# Substitutions in a minibinder against a DUF4298 domain-containing protein

The target is a DUF4298 domain-containing protein from Pseudomonadota.

Target sequence: MNITPEQAQRRIDEIQALYRRWLDLLPALEDAQAQWRQAADIMAELDRFYATEYMPYCNAVSDGLPVSLHTQGEYSVLSEDALFNAFGDHYRIAWQWLRLATAALDPDNRA

Starting binder sequence: MSKKKRERQQRKYKELKEIQAKQRIDFVNKIAEFLKEAKEAKEKLTIEDIARLLLKLIYKLAEKYEKEFIAFREKVKKESQ

In silico complex, binder last:
């Protein structure tokens, strides 16, 4: 292979920049895995609440229970869609993780 | 809470659990069907060949279930408007 210094320098610089971007991504990817494990515990508790307590609390508030539904900008957990959407998002992302991991581990994929 | 709103929220949750259960069962069933067919074709395929095909099946099923679930959520969103 005939490689000029200029061609070699350009390719080395390109690869070096890609490697630096990888090193920047790596801690975030490891953090995401840890956060996904935490999400499982959170979702289990939210699902238990929704299955047995959500409707009673909604009824009590509708009947005048004197509580605040104030949040810090997110929808109330007693709203129609907040928890329903959380369950949906968690489940959808589980299939996305499986698809992405399967593609990465398939020896037939070279890209 | 009105009876109509309560019934709608209960129905949405029930439908969510039903599609999740259906997809999880279908996932297992599709893998089982694949393995049964692979056993019948073992003279033409190595164990490695079968394993490679299984990876592709899992990918395809995960993609299928994601798309179906997104469509389900869009349907539920429209019904709540």
């Amino acid at each position: 292979m005939n490689i000029t210094p200029e061609q070699a320098q350009r390719r080395i610089d390109e690869i070096q920049a890609l490697y630096r971007r990888w090193l920047d991504l790596l801690p975030a990817l490891e953090d995401a895995q840890a956060q996904w494990r935490q999400a499982a515990d959170i979702m289990a508790e939210l699902d238990r609440f929704y299955a047995t307590e959500y409707m009673p609390y909604c009824n009590a508030v509708s009947d005048g229970l004197p509580v605040s539904l104030h949040t810090q900008g997110e929808y109330s957990v007693l709203s129609e869609d907040a928890l329903f959407n959380a369950f949906g998002d968690h489940y959808r992302i589980a299939w996305q993780w499986l698809r992405l991991a399967t593609a990465a581990l398939d020896p037939d994929n070279r890209a | 809470m009105s009876k109509k709103k309560r019934e709608r929220q209960q129905r949405k949750y029930k439908e969510l659990k039903e599609i999740q259960a259906k997809q999880r069962i279908d996932f297992v069933n599709k893998i089982a069907e694949f393995l049964k067919e692979a056993k019948e074709a073992k003279e033409k395929l190595t164990i490695e060949d079968i394993a490679r095909l299984l990876l592709k099946l899992i990918y395809k099923l995960a993609e299928k279930y994601e798309k179906e679930f997104i469509a389900f959520r869009e349907k539920v969103k429209k019904e709540s408007q």

All structures and binding effects here are model predictions, and experiments might show something different.

1. The binder substitution R73M essentially leaves predicted binding as it was. In the binder's second helix, R73 hydrogen-bonds to target N85, rests on G88 and forms a salt bridge with D89, but it also sits near the target's positively charged R92. Methionine trades the polar contacts for packing against target F84 and G88, and relief from repulsion may offset the loss. The parent sequence, meaning the best design so far, remains the starting one.

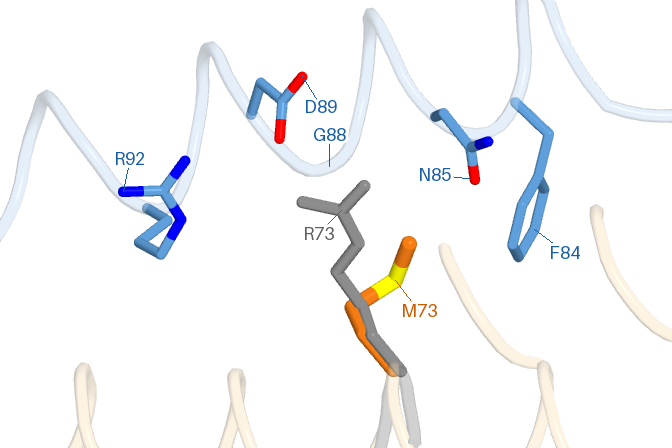
R73M beside target F84, N85, G88, D89 and R92, with the old side chain in gray, the new one in orange and target residues in blue. Each close-up shows one of several predicted models, with close polar atoms joined by dashes; the description keeps to bonds found in a majority of the models.

2. For the K56L mutant, we'd expect weaker binding than the parent sequence's. Binder K56, in helix 2, forms salt bridges with D106 and D108 in a target loop. Leucine cannot pair with these acids and lies against target R110 instead, while neighboring binder L55 loses contact with target D106. The acidic loop appears to favor a positive partner, and K56 stays.

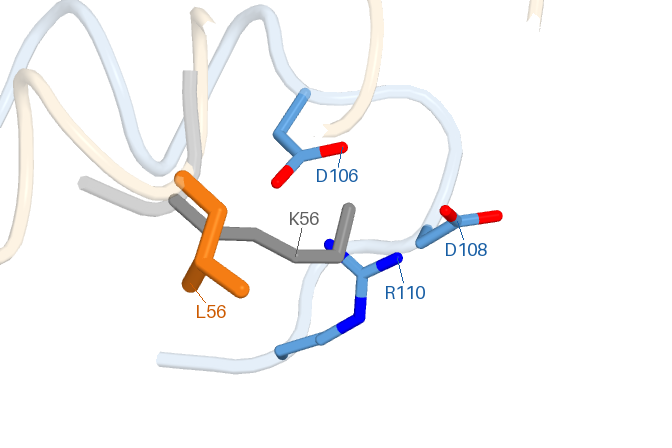
K56L with target D106, D108 and R110.

3. The predicted effect of F27W is reduced engagement of the target. Binder F27, in helix 1, sits against target W95, and tryptophan keeps that contact while also reaching target L98. The contacts do not explain the decline, but they show that touching more of the target need not help. F27 is kept.

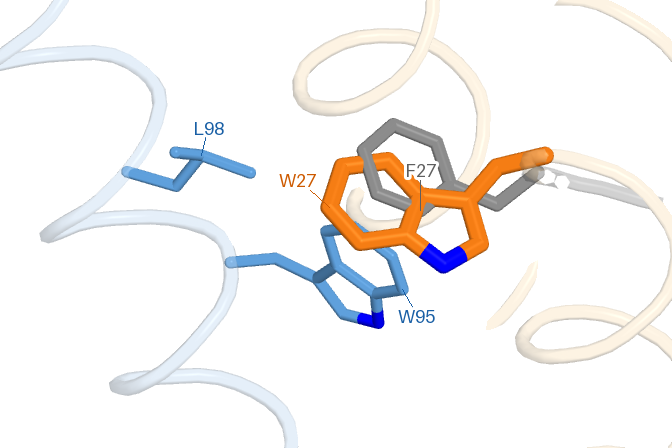
F27W with target W95 and L98.

4. With R6Y, the model suggests, the binder may well hold the target just as before. Arginine and tyrosine at this helix 1 position both lean on target M55. The contact probably depends on nonpolar surface, which either the arginine's stalk or an aromatic ring can supply. The substitution is not carried forward.

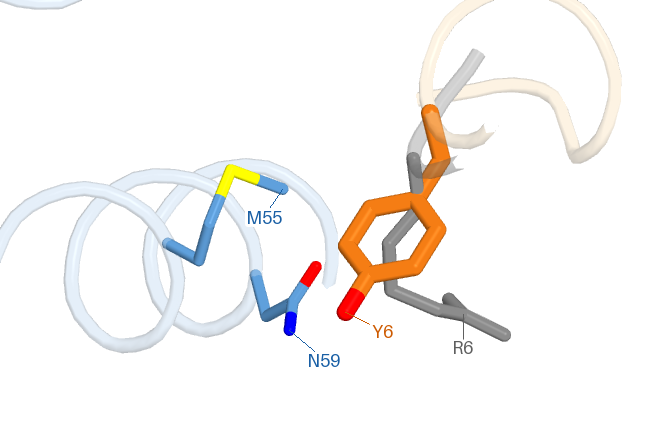
R6Y with target M55 and N59.

5. It seems from the prediction that the V76F mutant binds about as strongly as the parent sequence. Binder V76, late in helix 2, touches target F84, and phenylalanine finds no further partner. The larger ring apparently adds little to what valine provides, so V76 remains.

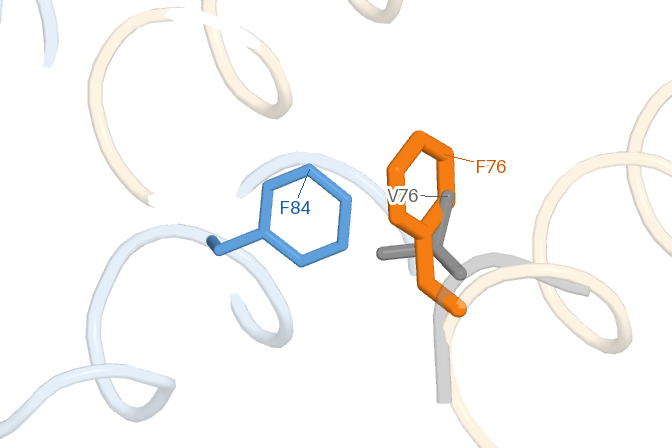
V76F with target F84.

6. The computed grip of the Y65W mutant on the target loosens sharply. Both residues at this helix 2 position meet target W95, and in the mutant binder A62 touches it too. No lost contact accounts for so large a drop, though the bulkier indole may fit poorly beside the target's own tryptophan. Y65 is retained.

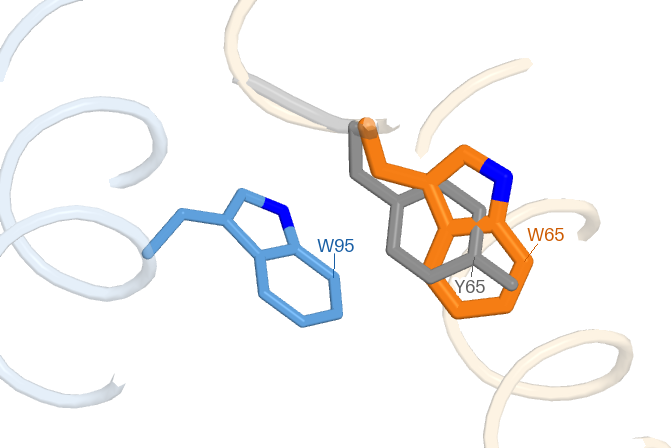
Y65W with target W95.

7. What L55Q does is greatly reduce predicted binding. Binder L55, in helix 2, nestles against target D106. Glutamine instead hydrogen-bonds to the backbone of target L105, and binder R52 loses its packing against target P107. Leucine's shape plausibly helps seat this target loop, and a new hydrogen bond may not repay the cost of taking a polar amide out of water. L55 stays.

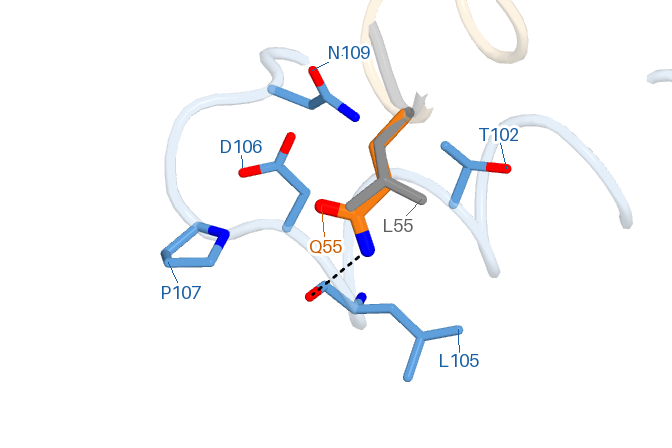
L55Q with target T102, L105, D106, P107 and N109.

8. We'd expect the Y59D mutant to bind more weakly than the parent sequence. From binder helix 2, Y59 lies across R99, T102 and A103 on a target helix. The much shorter aspartate forms a salt bridge with target R99 but gives up that packing. Covering this surface seems to be worth more than the charge pair, and the substitution is dropped.

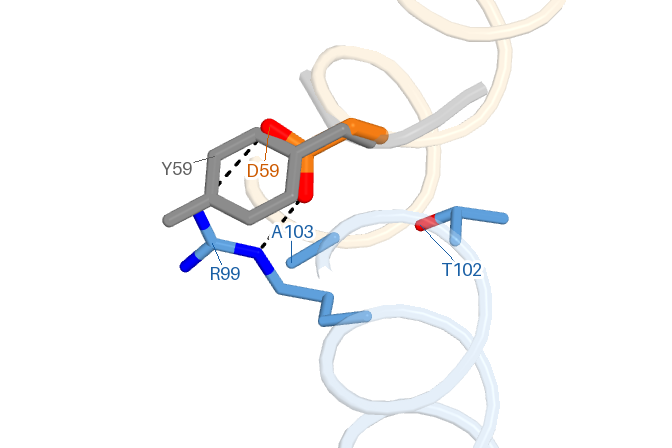
Y59D with target R99, T102 and A103.

9. The modelled effect of E66L is to lower target engagement. Binder E66, in helix 2, touches and hydrogen-bonds to target Q96 and pairs with the charge of target R99. Leucine spreads over target R92, W95, Q96 and R99 but can make neither polar interaction. This largely polar, positive patch probably suits an acid better, although contacts lost elsewhere, including binder A62 against target L98, may contribute. E66 is kept.

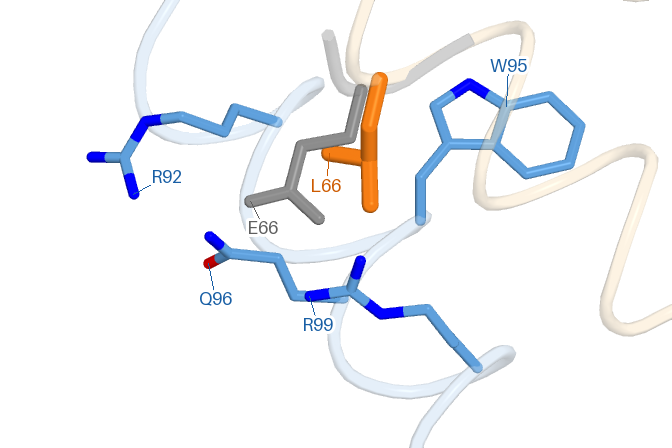
E66L with target R92, W95, Q96 and R99.

10. With Y59F, the binder is predicted to hold the target much as before. Removing the hydroxyl costs the contact with target T102, but the ring still covers target R99 and A103. Set beside Y59D, this suggests that the ring does most of the work at this position. The parent sequence keeps its tyrosine.

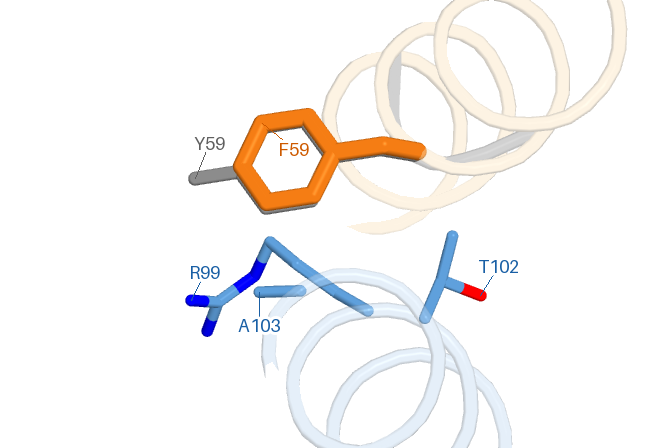
Y59F with target R99, T102 and A103.

11. In the model, the L16K mutant seems to bind far less strongly than the parent sequence. Binder L16, in helix 1, fits against the rings of target F84 and F87. The lysine cannot be placed reliably, so its contacts are unknown. A likely explanation is that a charged group is costly to bury against this hydrophobic patch. L16 remains.

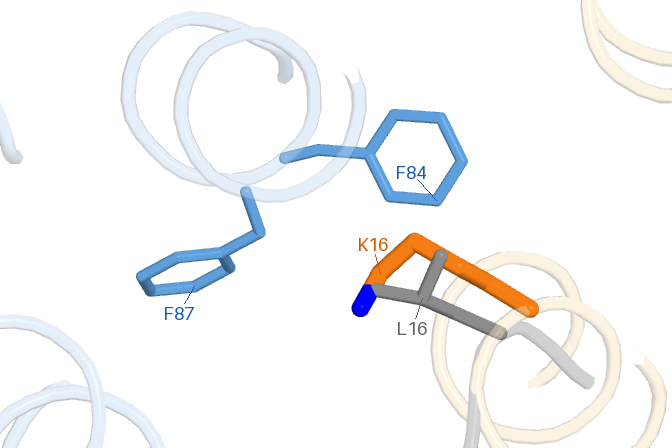
L16K with target F84 and F87.

12. The predicted grip of the K56P mutant loosens greatly. The lysine's salt bridges to target D106 and D108 disappear, and proline only grazes D106. Proline also lacks the backbone amide hydrogen that a helix uses for bonding, so distortion of binder helix 2 could explain why it fares worse than leucine here. K56 is again retained.

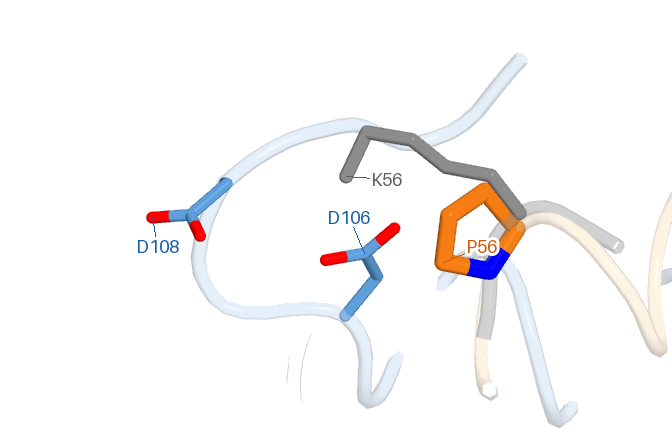
K56P with target D106 and D108.

13. What K12R does is boost predicted binding. Binder K12, in helix 1, forms salt bridges with target loop residues E80 and D81 and rests on target F84. Arginine keeps the D81 and F84 interactions and exchanges the E80 salt bridge for a hydrogen bond to that residue's backbone. Its broad guanidinium group may be better shaped to span backbone and acid together. Elsewhere, binder Y13 gains contact with target A51, and binder M1 loses a backbone hydrogen bond to target S62. This mutant becomes the parent sequence.

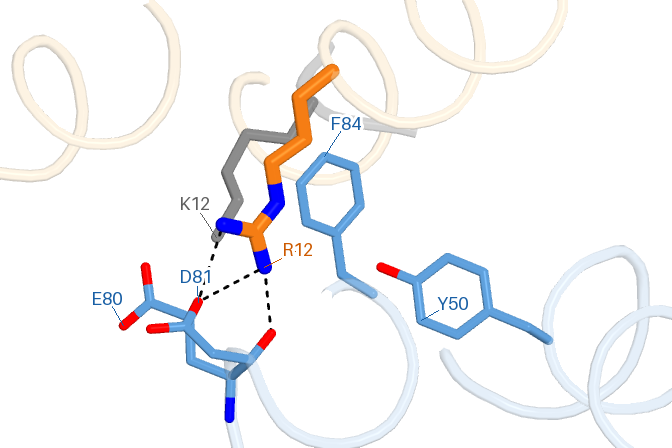
K12R with target Y50, E80, D81 and F84.

14. For the L16M mutant, we'd expect binding on par with the new parent sequence's. Methionine meets target F84 and F87 as leucine does, while binder F72 gains contact with target F84 and binder Y59 loses target T102. Together with L16K, this suggests that the site needs hydrophobic character but allows some change of shape. The substitution is not adopted.

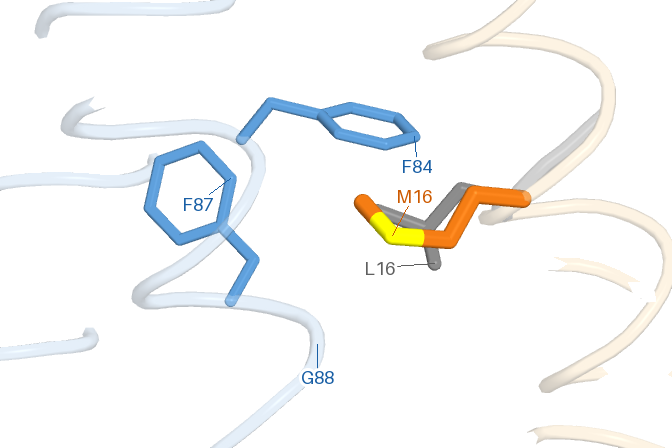
L16M with target F84, F87 and G88.

15. The computed effect of Q9R is improved engagement of the target. In the parent sequence, Q9 of binder helix 1 hydrogen-bonds to target Y54 and the backbone of target E80, and also lies against E80. Arginine gives up the backbone bond, keeps the other contacts and extends to target M55. Binder M1 also regains its bond to target S62. Longer reach and a positive charge near the acidic loop may both help. Q9R joins K12R in the parent sequence.

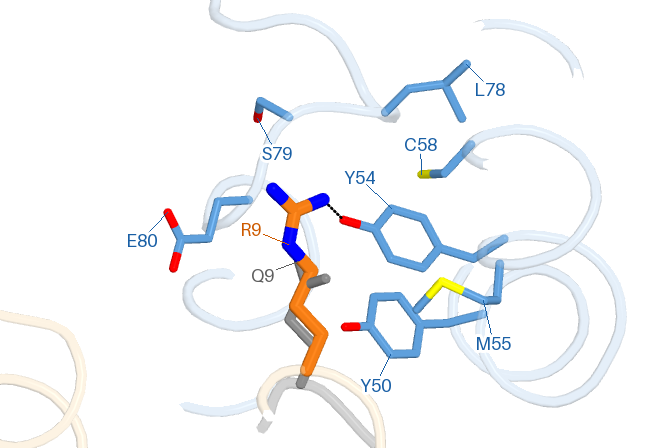
Q9R with target Y50, Y54, M55, C58, L78, S79 and E80.

16. With Y59Q, the binder may well bind less avidly, according to the prediction. At this stage binder Y59 covers target R99 and A103. Glutamine touches target T102 and A103 and hydrogen-bonds to D106, but it leaves R99. As with aspartate, a new polar interaction apparently fails to replace a ring lying against the target's arginine. Y59 stays.

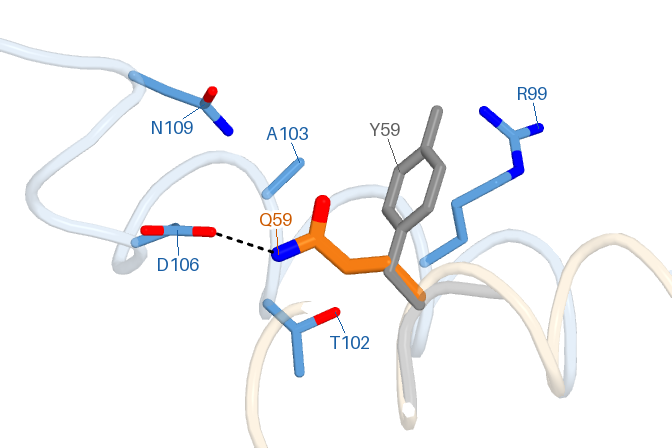
Y59Q with target R99, T102, A103, D106 and N109.

17. It seems that the Q10M mutant, as modelled, binds about as strongly as the parent sequence. Binder Q10, in helix 1, now only brushes target M55, and methionine makes fuller contact with it. As with R6Y, a more hydrophobic neighbor for target M55 brings no clear benefit, and the substitution is left out.

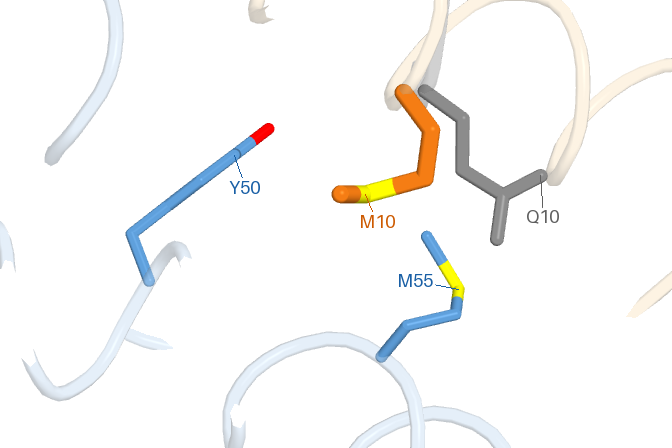
Q10M with target Y50 and M55.

The best design overall is Q9R+K12R. It is predicted to bind better than the starting design, and its interface is modelled with confidence.

Final binder sequence: MSKKKRERRQRRYKELKEIQAKQRIDFVNKIAEFLKEAKEAKEKLTIEDIARLLLKLIYKLAEKYEKEFIAFREKVKKESQ

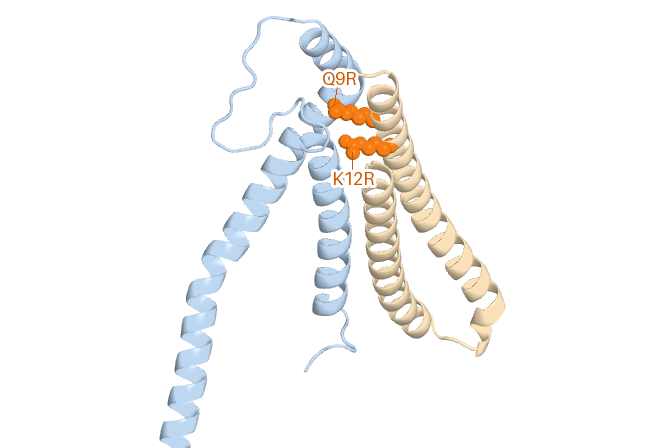
The whole final complex, with the target in pale blue, the binder in pale orange and the Q9R+K12R side chains as orange spheres.

On binder helix 1, the predictions favor arginine at positions 9 and 12, where long, positive side chains offer hydrogen bonds and packing around target Y54, M55, E80 and D81. Binder position 16 calls for a hydrophobic residue, leucine or methionine, against target F84 and F87, and binder position 27 does better with phenylalanine than with tryptophan.

On binder helix 2, they favor leucine at 55 and a positive lysine at 56 against the target's acidic D106 to D108 loop. They also favor a tyrosine or phenylalanine ring at binder position 59 over target R99 and A103, tyrosine at 65 beside target W95, and glutamate at 66 to pair with target Q96 and R99. Binder positions 6, 10, 73 and 76 each tolerate the replacement tried, without a clear gain.

The largest predicted losses, and so the changes most worth avoiding in the binder, come from lysine at 16, glutamine at 55, proline at 56 and tryptophan at 65. More generally, the predictions favor keeping the leucines and rings that already pack against the target, along with the charge pairs made by binder K56 and E66.